# Fitting a minibinder to a DUF2087 domain-containing protein

This site on a DUF2087 domain-containing protein poses a problem of mixed chemistry. Arginines lie close to acidic residues and exposed hydrophobic side chains, so a group that suits one neighbour may repel the next. All structures and outcomes described here are model predictions, not measurements.

Target sequence: MCRNFDDINKDDFLFNKDSRESIARFLDTHGKIKQLPSKKKLRYLVLSYLANKFVNDKDYTEKEVNSIIKDWHTFNDYFILRRELVEYKFIRRTRDGSRYWKE

Starting minibinder, 67 residues: MIKDLKELERAALRYMPKNLDGSVDIEDVFYDFFEKRVGRANASKYHALFYEKHKEELREMYRALNQ

Co-folded model of the target and the binder:
């Protein structure tokens, strides 16, 4: 790994400029994710971009999380994106999935 | 096809009681279960179908086991 992803993710303003350029081909002209990258570093960056659509210090229901994800991608697979956001530790949830929040 | 999906669903339901002990999120309990049985390419789809269909039952069982 080139960097500690947790550190990079928490400095979003500076990282977003460079990360936005590196993931541009995975976004449509409206900034929606049109493809999830297969390479882990690029996938991390796309998921970080998606995570920035969530607000800190707010609890979300699963339905609200799904709605945000649906708004920001084009291939109608909110389930995999939600799972990836949790797996990459961008968001957390209760064991029963009743509450989600940004990590 | 449909027979295989129903058998996979029944197997997942039998797997539930042994694996909702609070050590992992209820959604995540089943990913490895499906990956081993339908392969990585299909695992997310079948996992999602199962979870969306049964999530309230899974939540009820989880809460009963972990009160």
């Amino acid at each position: 790994m080139c960097r500690n992803f947790d550190d990079i993710n928490k400095d979003d303003f500076l990282f977003n400029k460079d990360s936005r350029e590196s993931i541009a081909r995975f976004l449509d002209t409206h900034g929606k994710i049109k493809q999830l990258p297969s390479k882990k570093k690029l996938r991390y960056l796309v998921l970080s971009y998606l995570a920035n659509k969530f607000v800190n210090d707010k609890d979300y229901t699963e339905k609200e999380v799904n709605s945000i994800i649906k708004d920001w991608h084009t291939f109608n697979d909110y389930f995999i994106l939600r799972r990836e956001l949790v797996e990459y530790k961008f968001i957390r949830r209760t064991r029963d999935g009743s509450r989600y929040w940004k990590e | 096809m449909i027979k295989d999906l129903k058998e996979l669903e029944r197997a997942a339901l039998r797997y539930m009681p042994k694996n909702l002990d609070g050590s992992v999120d209820i959604e995540d309990v089943f990913y490895d279960f499906f990956e081993k049985r339908v392969g990585r390419a299909n695992a997310s789809k079948y996992h999602a179908l199962f979870y969306e269909k049964h999530k309230e039952e899974l939540r009820e069982m989880y809460r009963a086991l972990n009160q």

Each mutant is built on and compared with the working design, the best design so far.

## Mutant 1

Swapping E to D at position 27, Y to F at position 31 and Y to E at position 51 likely makes the binder tighter than the starting design. In binder helix 2, D27 keeps the salt bridges to target R82 and R93, while F31 touches target F79 as well as R83. In helix 3, E51 gives up a hydrogen bond to target E62, now a like-charged neighbour, but pairs with R82. No single swap can be credited, and all three carry forward.

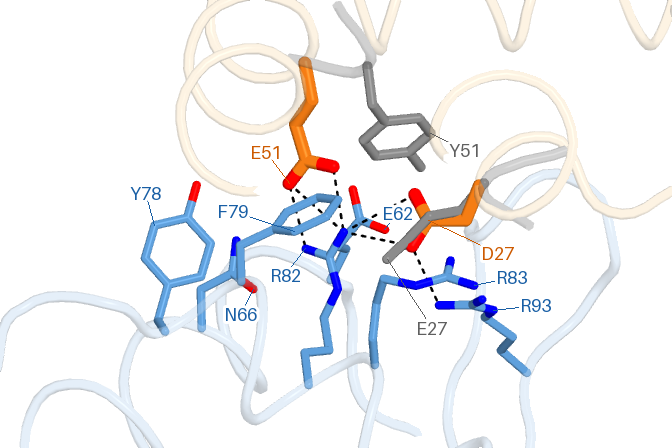
E to D at position 27 and Y to E at position 51, with old side chains gray, new ones orange and target residues, including E62, R82 and R93, blue. Only one of the repeated predictions is pictured each time, with dashes for its possible hydrogen bonds; the text follows the consensus of the predictions, so the two can differ.

## Mutant 2

The binder is changed by D to V at position 25, F to I at position 31 and R to K at position 59. Severe impairment of binding is predicted. Beforehand, loop residue D25 pairs with target R93, F31 rests on target F79 and R83, and R59 bridges to target E62. The mutant cannot be placed reliably, so its contacts are unknown.

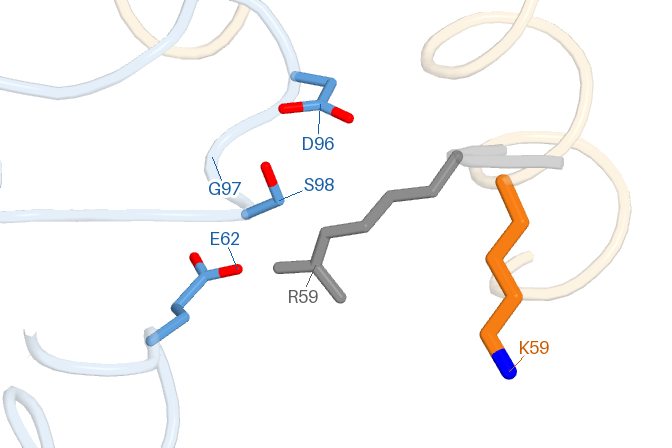
R to K at position 59, near target E62, D96 and G97.

## Mutant 3

By the model's reckoning, swapping R to N at position 59 gives a far weaker binder than the working design. From helix 3, arginine forms a salt bridge with target E62 and hydrogen bonds to the backbone of D96 and G97. Asparagine only grazes D96, probably lacking the reach and charge to do more.

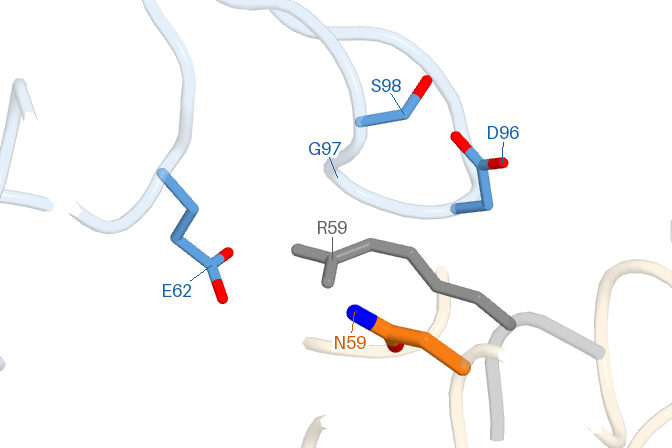
R to N at position 59, near target E62, D96 and G97.

## Mutant 4

With S to M at position 44, binding drops sharply, per the model. This helix 3 serine hydrogen bonds to target D77, whereas methionine lies against target F79 and I80. Hydrophobic contact seems a poor substitute for the small hydroxyl.

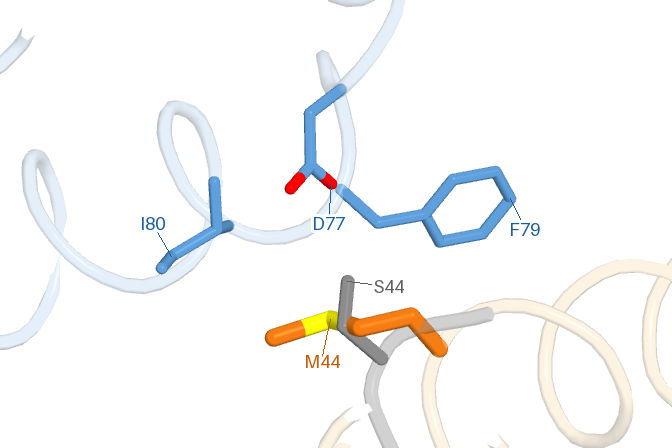
S to M at position 44, near target D77, F79 and I80.

## Mutant 5

The mutant with G to S at position 22 is expected to bind more avidly than the working design. This loop position trades a backbone hydrogen bond to target R95 for a faint touch, while binder E51 gains a hydrogen bond to target Y78. The local contacts do not explain the gain. The swap is kept.

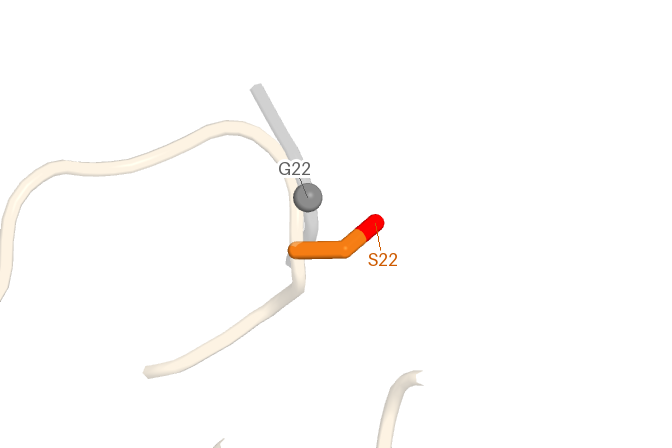
G to S at position 22, with no target residue close enough to draw.

## Mutant 6

Grafting D to W at position 27 and F to D at position 31 onto the working design greatly loosens its predicted grip. No dependable complex emerges. The swaps remove an acid facing target R82 and R93 and a ring touching target F79, and either loss could be responsible.

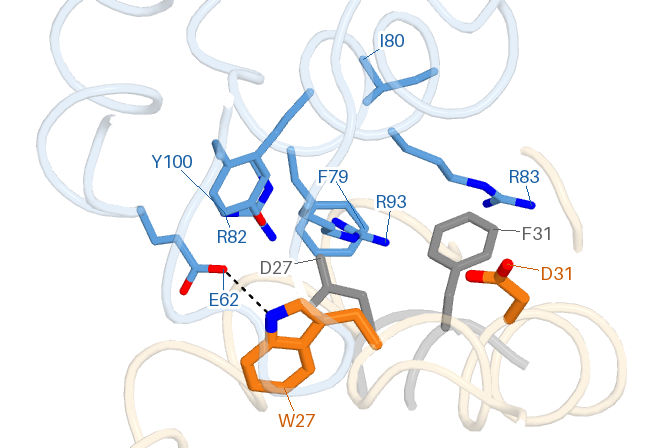
D to W at position 27 and F to D at position 31, near target F79, R82 and R93.

## Mutant 7

Swapping S to E at position 23, S to V at position 44 and A to Q at position 48 likely makes the binder much looser. Loop residue E23 makes a backbone hydrogen bond to target R95, and Q48 in helix 3 keeps alanine's contacts with target Y78 and F79. V44 still meets target F79 and I80 but loses the hydrogen bond to D77, a plausible cost given mutant 4.

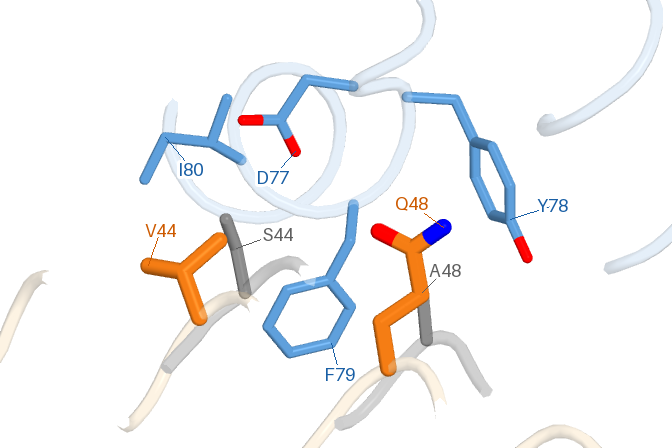
S to V at position 44 and A to Q at position 48, near target D77, Y78, F79 and I80.

## Mutant 8

The binder is changed by D to E at position 25, D to W at position 27 and E to V at position 52. What follows is a large loss of predicted binding, with no trustworthy pose. Tryptophan cannot reproduce D27's salt bridges to target R82 and R93, nor valine the hydrogen bond from E52 to target Y78, though each swap's share is unclear.

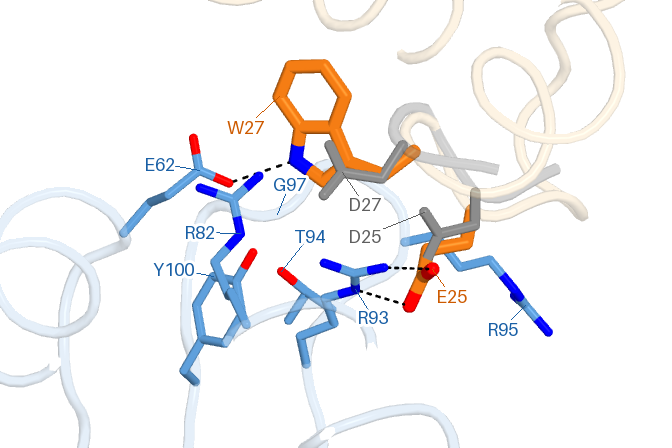
D to W at position 27 and D to E at position 25, near target R82, R93 and R95.

## Mutant 9

By the model's reckoning, the mutant with S to F at position 44 and R to Q at position 59 is a far weaker binder. F44 touches target F79 and I80 without bonding to D77. Q59 still reaches the backbone of target D96 but loses the links to E62 and G97. Both polar losses may contribute.

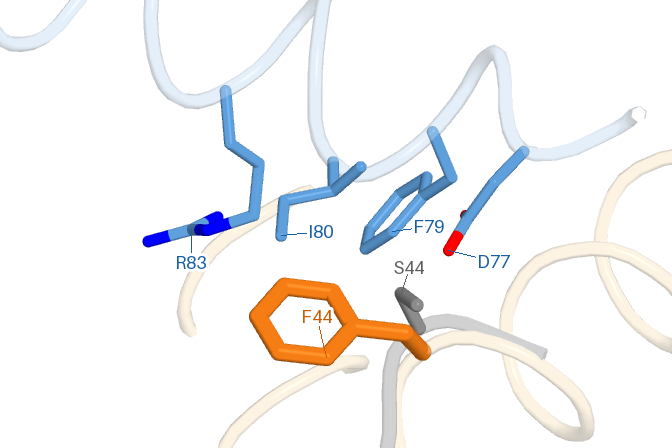
S to F at position 44, near target D77, F79 and I80.

## Mutant 10

With D to W at position 27 and D to Y at position 28, modelled binding falls steeply. Between them, these helix 2 aspartates pair with target R82, R83 and R93. The mutant's placement is uncertain, but bulky neutral rings presumably suit this positive cluster less well than acids do.

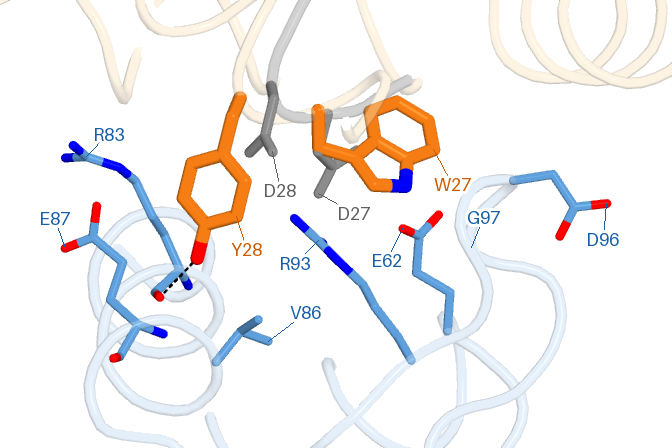
D to W at position 27 and D to Y at position 28, near target R83 and R93.

## Mutant 11

The mutant with S to E at position 23 and A to Q at position 48 is expected to bind less avidly. E23, like serine, only brushes target R95. Q48 gains hydrogen bonds to the backbone of target Y78 and F79, but binder D28 loses its bridge to target R93, and binder E51 leaves F79. The decline is milder than in mutant 7, suggesting that valine at position 44 adds harm there.

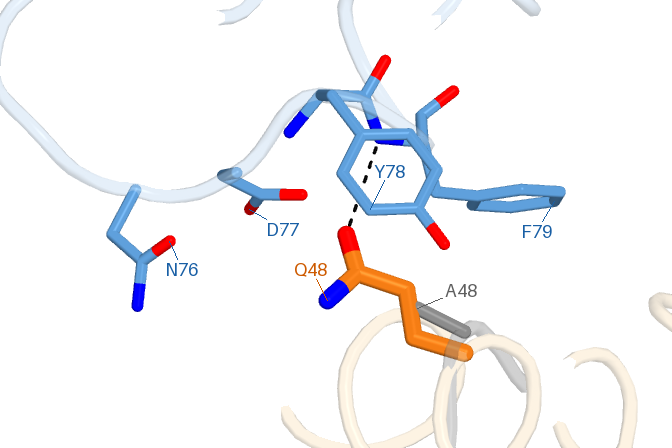
A to Q at position 48, near target Y78 and F79.

## Mutant 12

Grafting on D to W at position 28, E to N at position 51 and R to N at position 59 greatly loosens the computed grip. The original residues form salt bridges with target R83, R93, R82 and E62, and the mutant has no convincing arrangement. Asparagine at position 59 is already costly alone, so the other swaps cannot be judged.

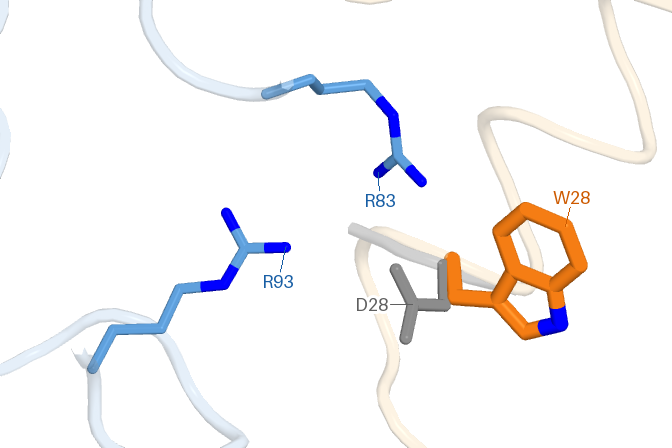
D to W at position 28, laid onto the earlier design's pose beside target R83 and R93.

## Mutant 13

Swapping F to K at position 31 likely makes the binder far looser. Phenylalanine nestles against target F79 and R83, while lysine's contacts cannot be assigned. It probably both forfeits aromatic packing and brings positive charge near an arginine.

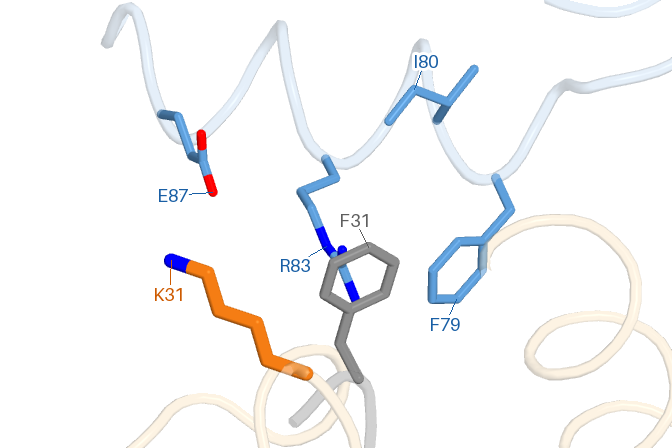
F to K at position 31, near target F79, I80 and R83.

## Mutant 14

The binder is changed by H to I at position 47 and K to I at position 55, both in helix 3. Enhanced binding is predicted. I47 keeps histidine's contact with target F79, which binder D27 and F30 now also touch. I55 gives up a salt bridge to target E62 but removes a positive charge near target R82. Better hydrophobic packing or less repulsion could explain the gain, and both swaps carry forward.

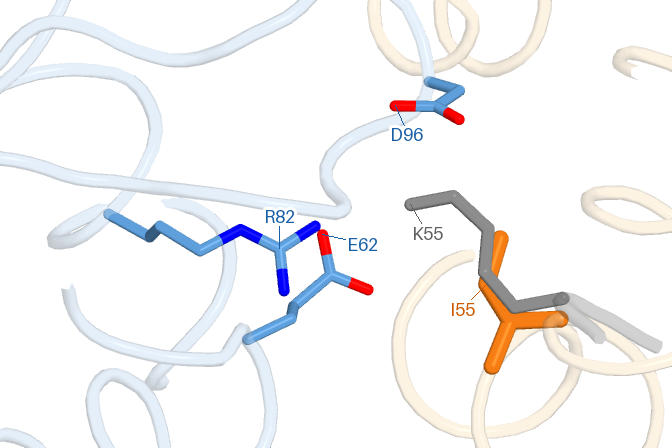
K to I at position 55, near target E62, R82 and D96.

## Mutant 15

By the model's reckoning, the mutant with D to F at position 25 and D to R at position 27 is a much weaker binder. Both aspartates pair with target R93, and D27 also with R82. No reliable structure results, but removing the acids and adding an arginine plausibly turns attraction into repulsion.

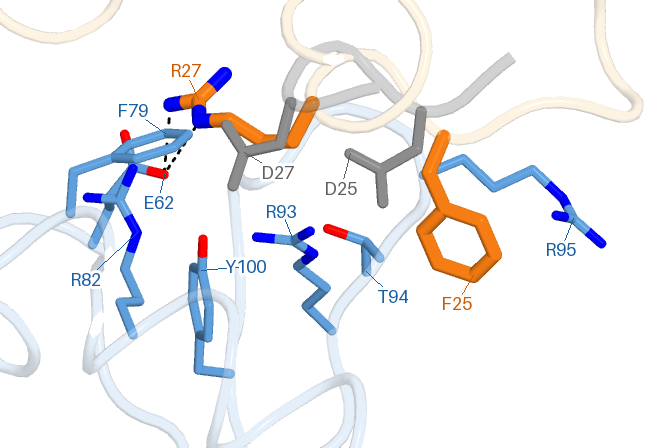
D to R at position 27 and D to F at position 25, near target R82, R93 and R95.

## Mutant 16

With Y to K at position 46, binding holds about steady, per the model. Neither side chain at this helix 3 position makes lasting contact with the target, which may explain the tolerance. The working design keeps tyrosine.

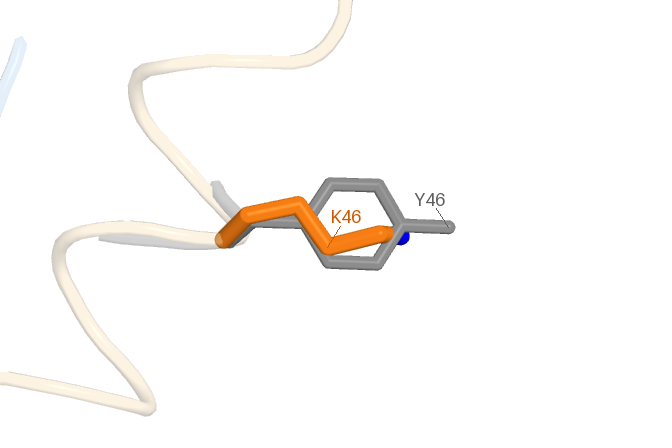
Y to K at position 46, with no target residue close enough to draw.

## Mutant 17

The mutant with I to M at position 47 and Y to V at position 62 is expected to bind far less avidly. M47 still meets target F79, but V62, further along helix 3, loses tyrosine's contact with target D96. Binder F30, K45 and A48 also lose contacts, and new salt bridges from binder R40 to target E84 and E87 apparently fail to compensate. Either swap could be at fault.

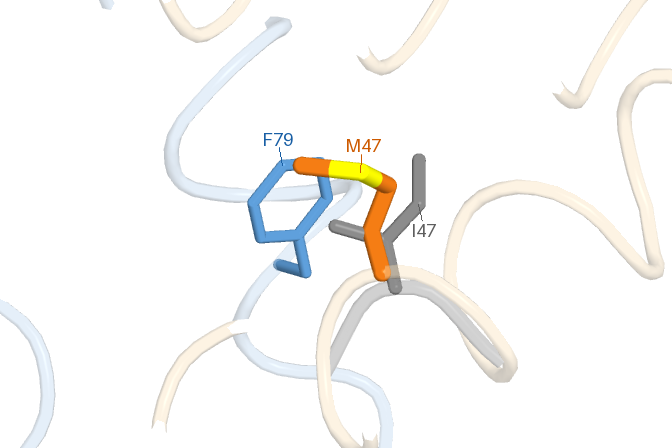
I to M at position 47, beside target F79.

## Mutant 18

Grafting F to W at position 31 and R to N at position 37 onto the working design improves its predicted grip. W31 retains target F79 and R83 and also reaches I80, while position 37 in helix 2 has no stable target contact before or after. The larger ring is a plausible cause, though it is not tested alone. Both swaps are kept.

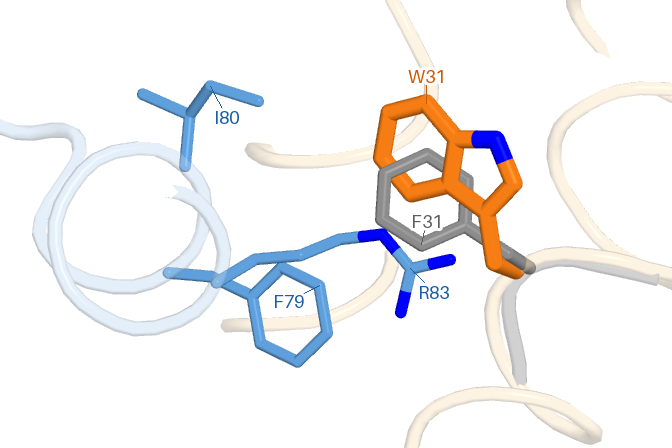
F to W at position 31, near target F79, I80 and R83.

## Mutant 19

Swapping S to K at position 44 and A to I at position 48 likely makes the binder much looser. I48 touches target Y78, as alanine does. K44 keeps target I80 but loses F79 and, despite its opposite charge, the bond to D77. This again suggests that serine's size and hydroxyl matter, although isoleucine may contribute.

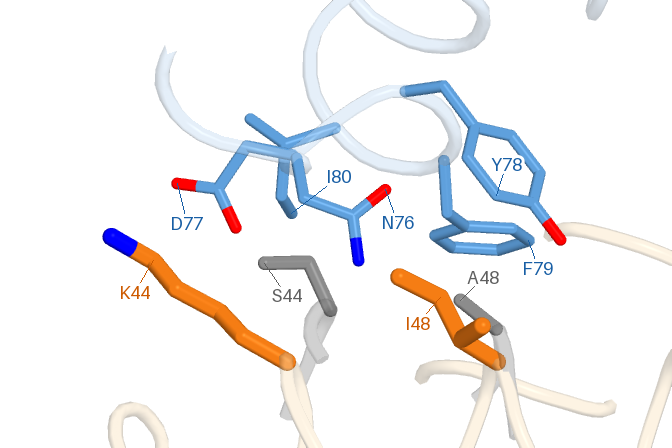
S to K at position 44 and A to I at position 48, near target D77, Y78, F79 and I80.

## What this target wants

The best design overall is mutant 18, which also carries the swaps of mutants 1, 5 and 14. It is predicted to bind far better than the starting design, with a confidently modelled interface.

Final sequence: MIKDLKELERAALRYMPKNLDSSVDIDDVFWDFFEKNVGRANASKYIALFEEKHIEELREMYRALNQ

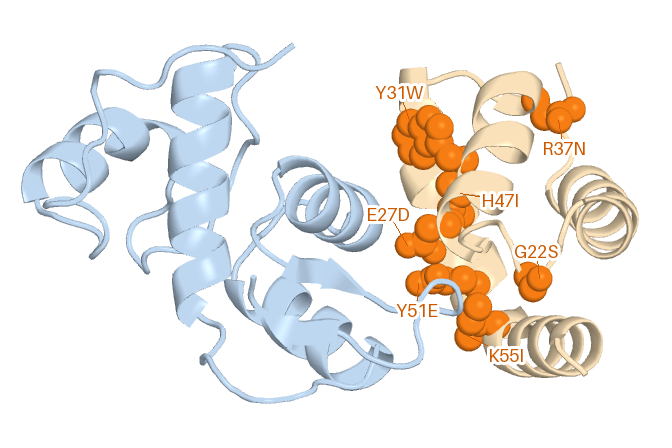
The whole final complex, with the target pale blue, the binder pale orange and side chains that differ from the start as orange spheres.

The predictions favor acids at binder positions 25, 27, 28 and 51, facing target R82, R83 and R93. Beside them, they favor hydrophobic cover for target F79 and I80, supplied by a large aromatic at position 31, with isoleucine at 47 also against F79.

Polar anchors flank this patch. Binder S44 offers a small hydroxyl to target D77, and binder R59 has the length and charge to engage both target E62 and the backbone of D96 and G97. Binder S22 and I26 make backbone hydrogen bonds with target R95, binder A48, E51 and E52 gather around target Y78, and binder Y62 leans on target D96.

The predictions disfavor shortening R59, enlarging S44 or placing a charge at position 31. They also disfavor mutants with bulky residues at 27, 28 or 48, or without the ring at 62, although that evidence comes only from combined swaps.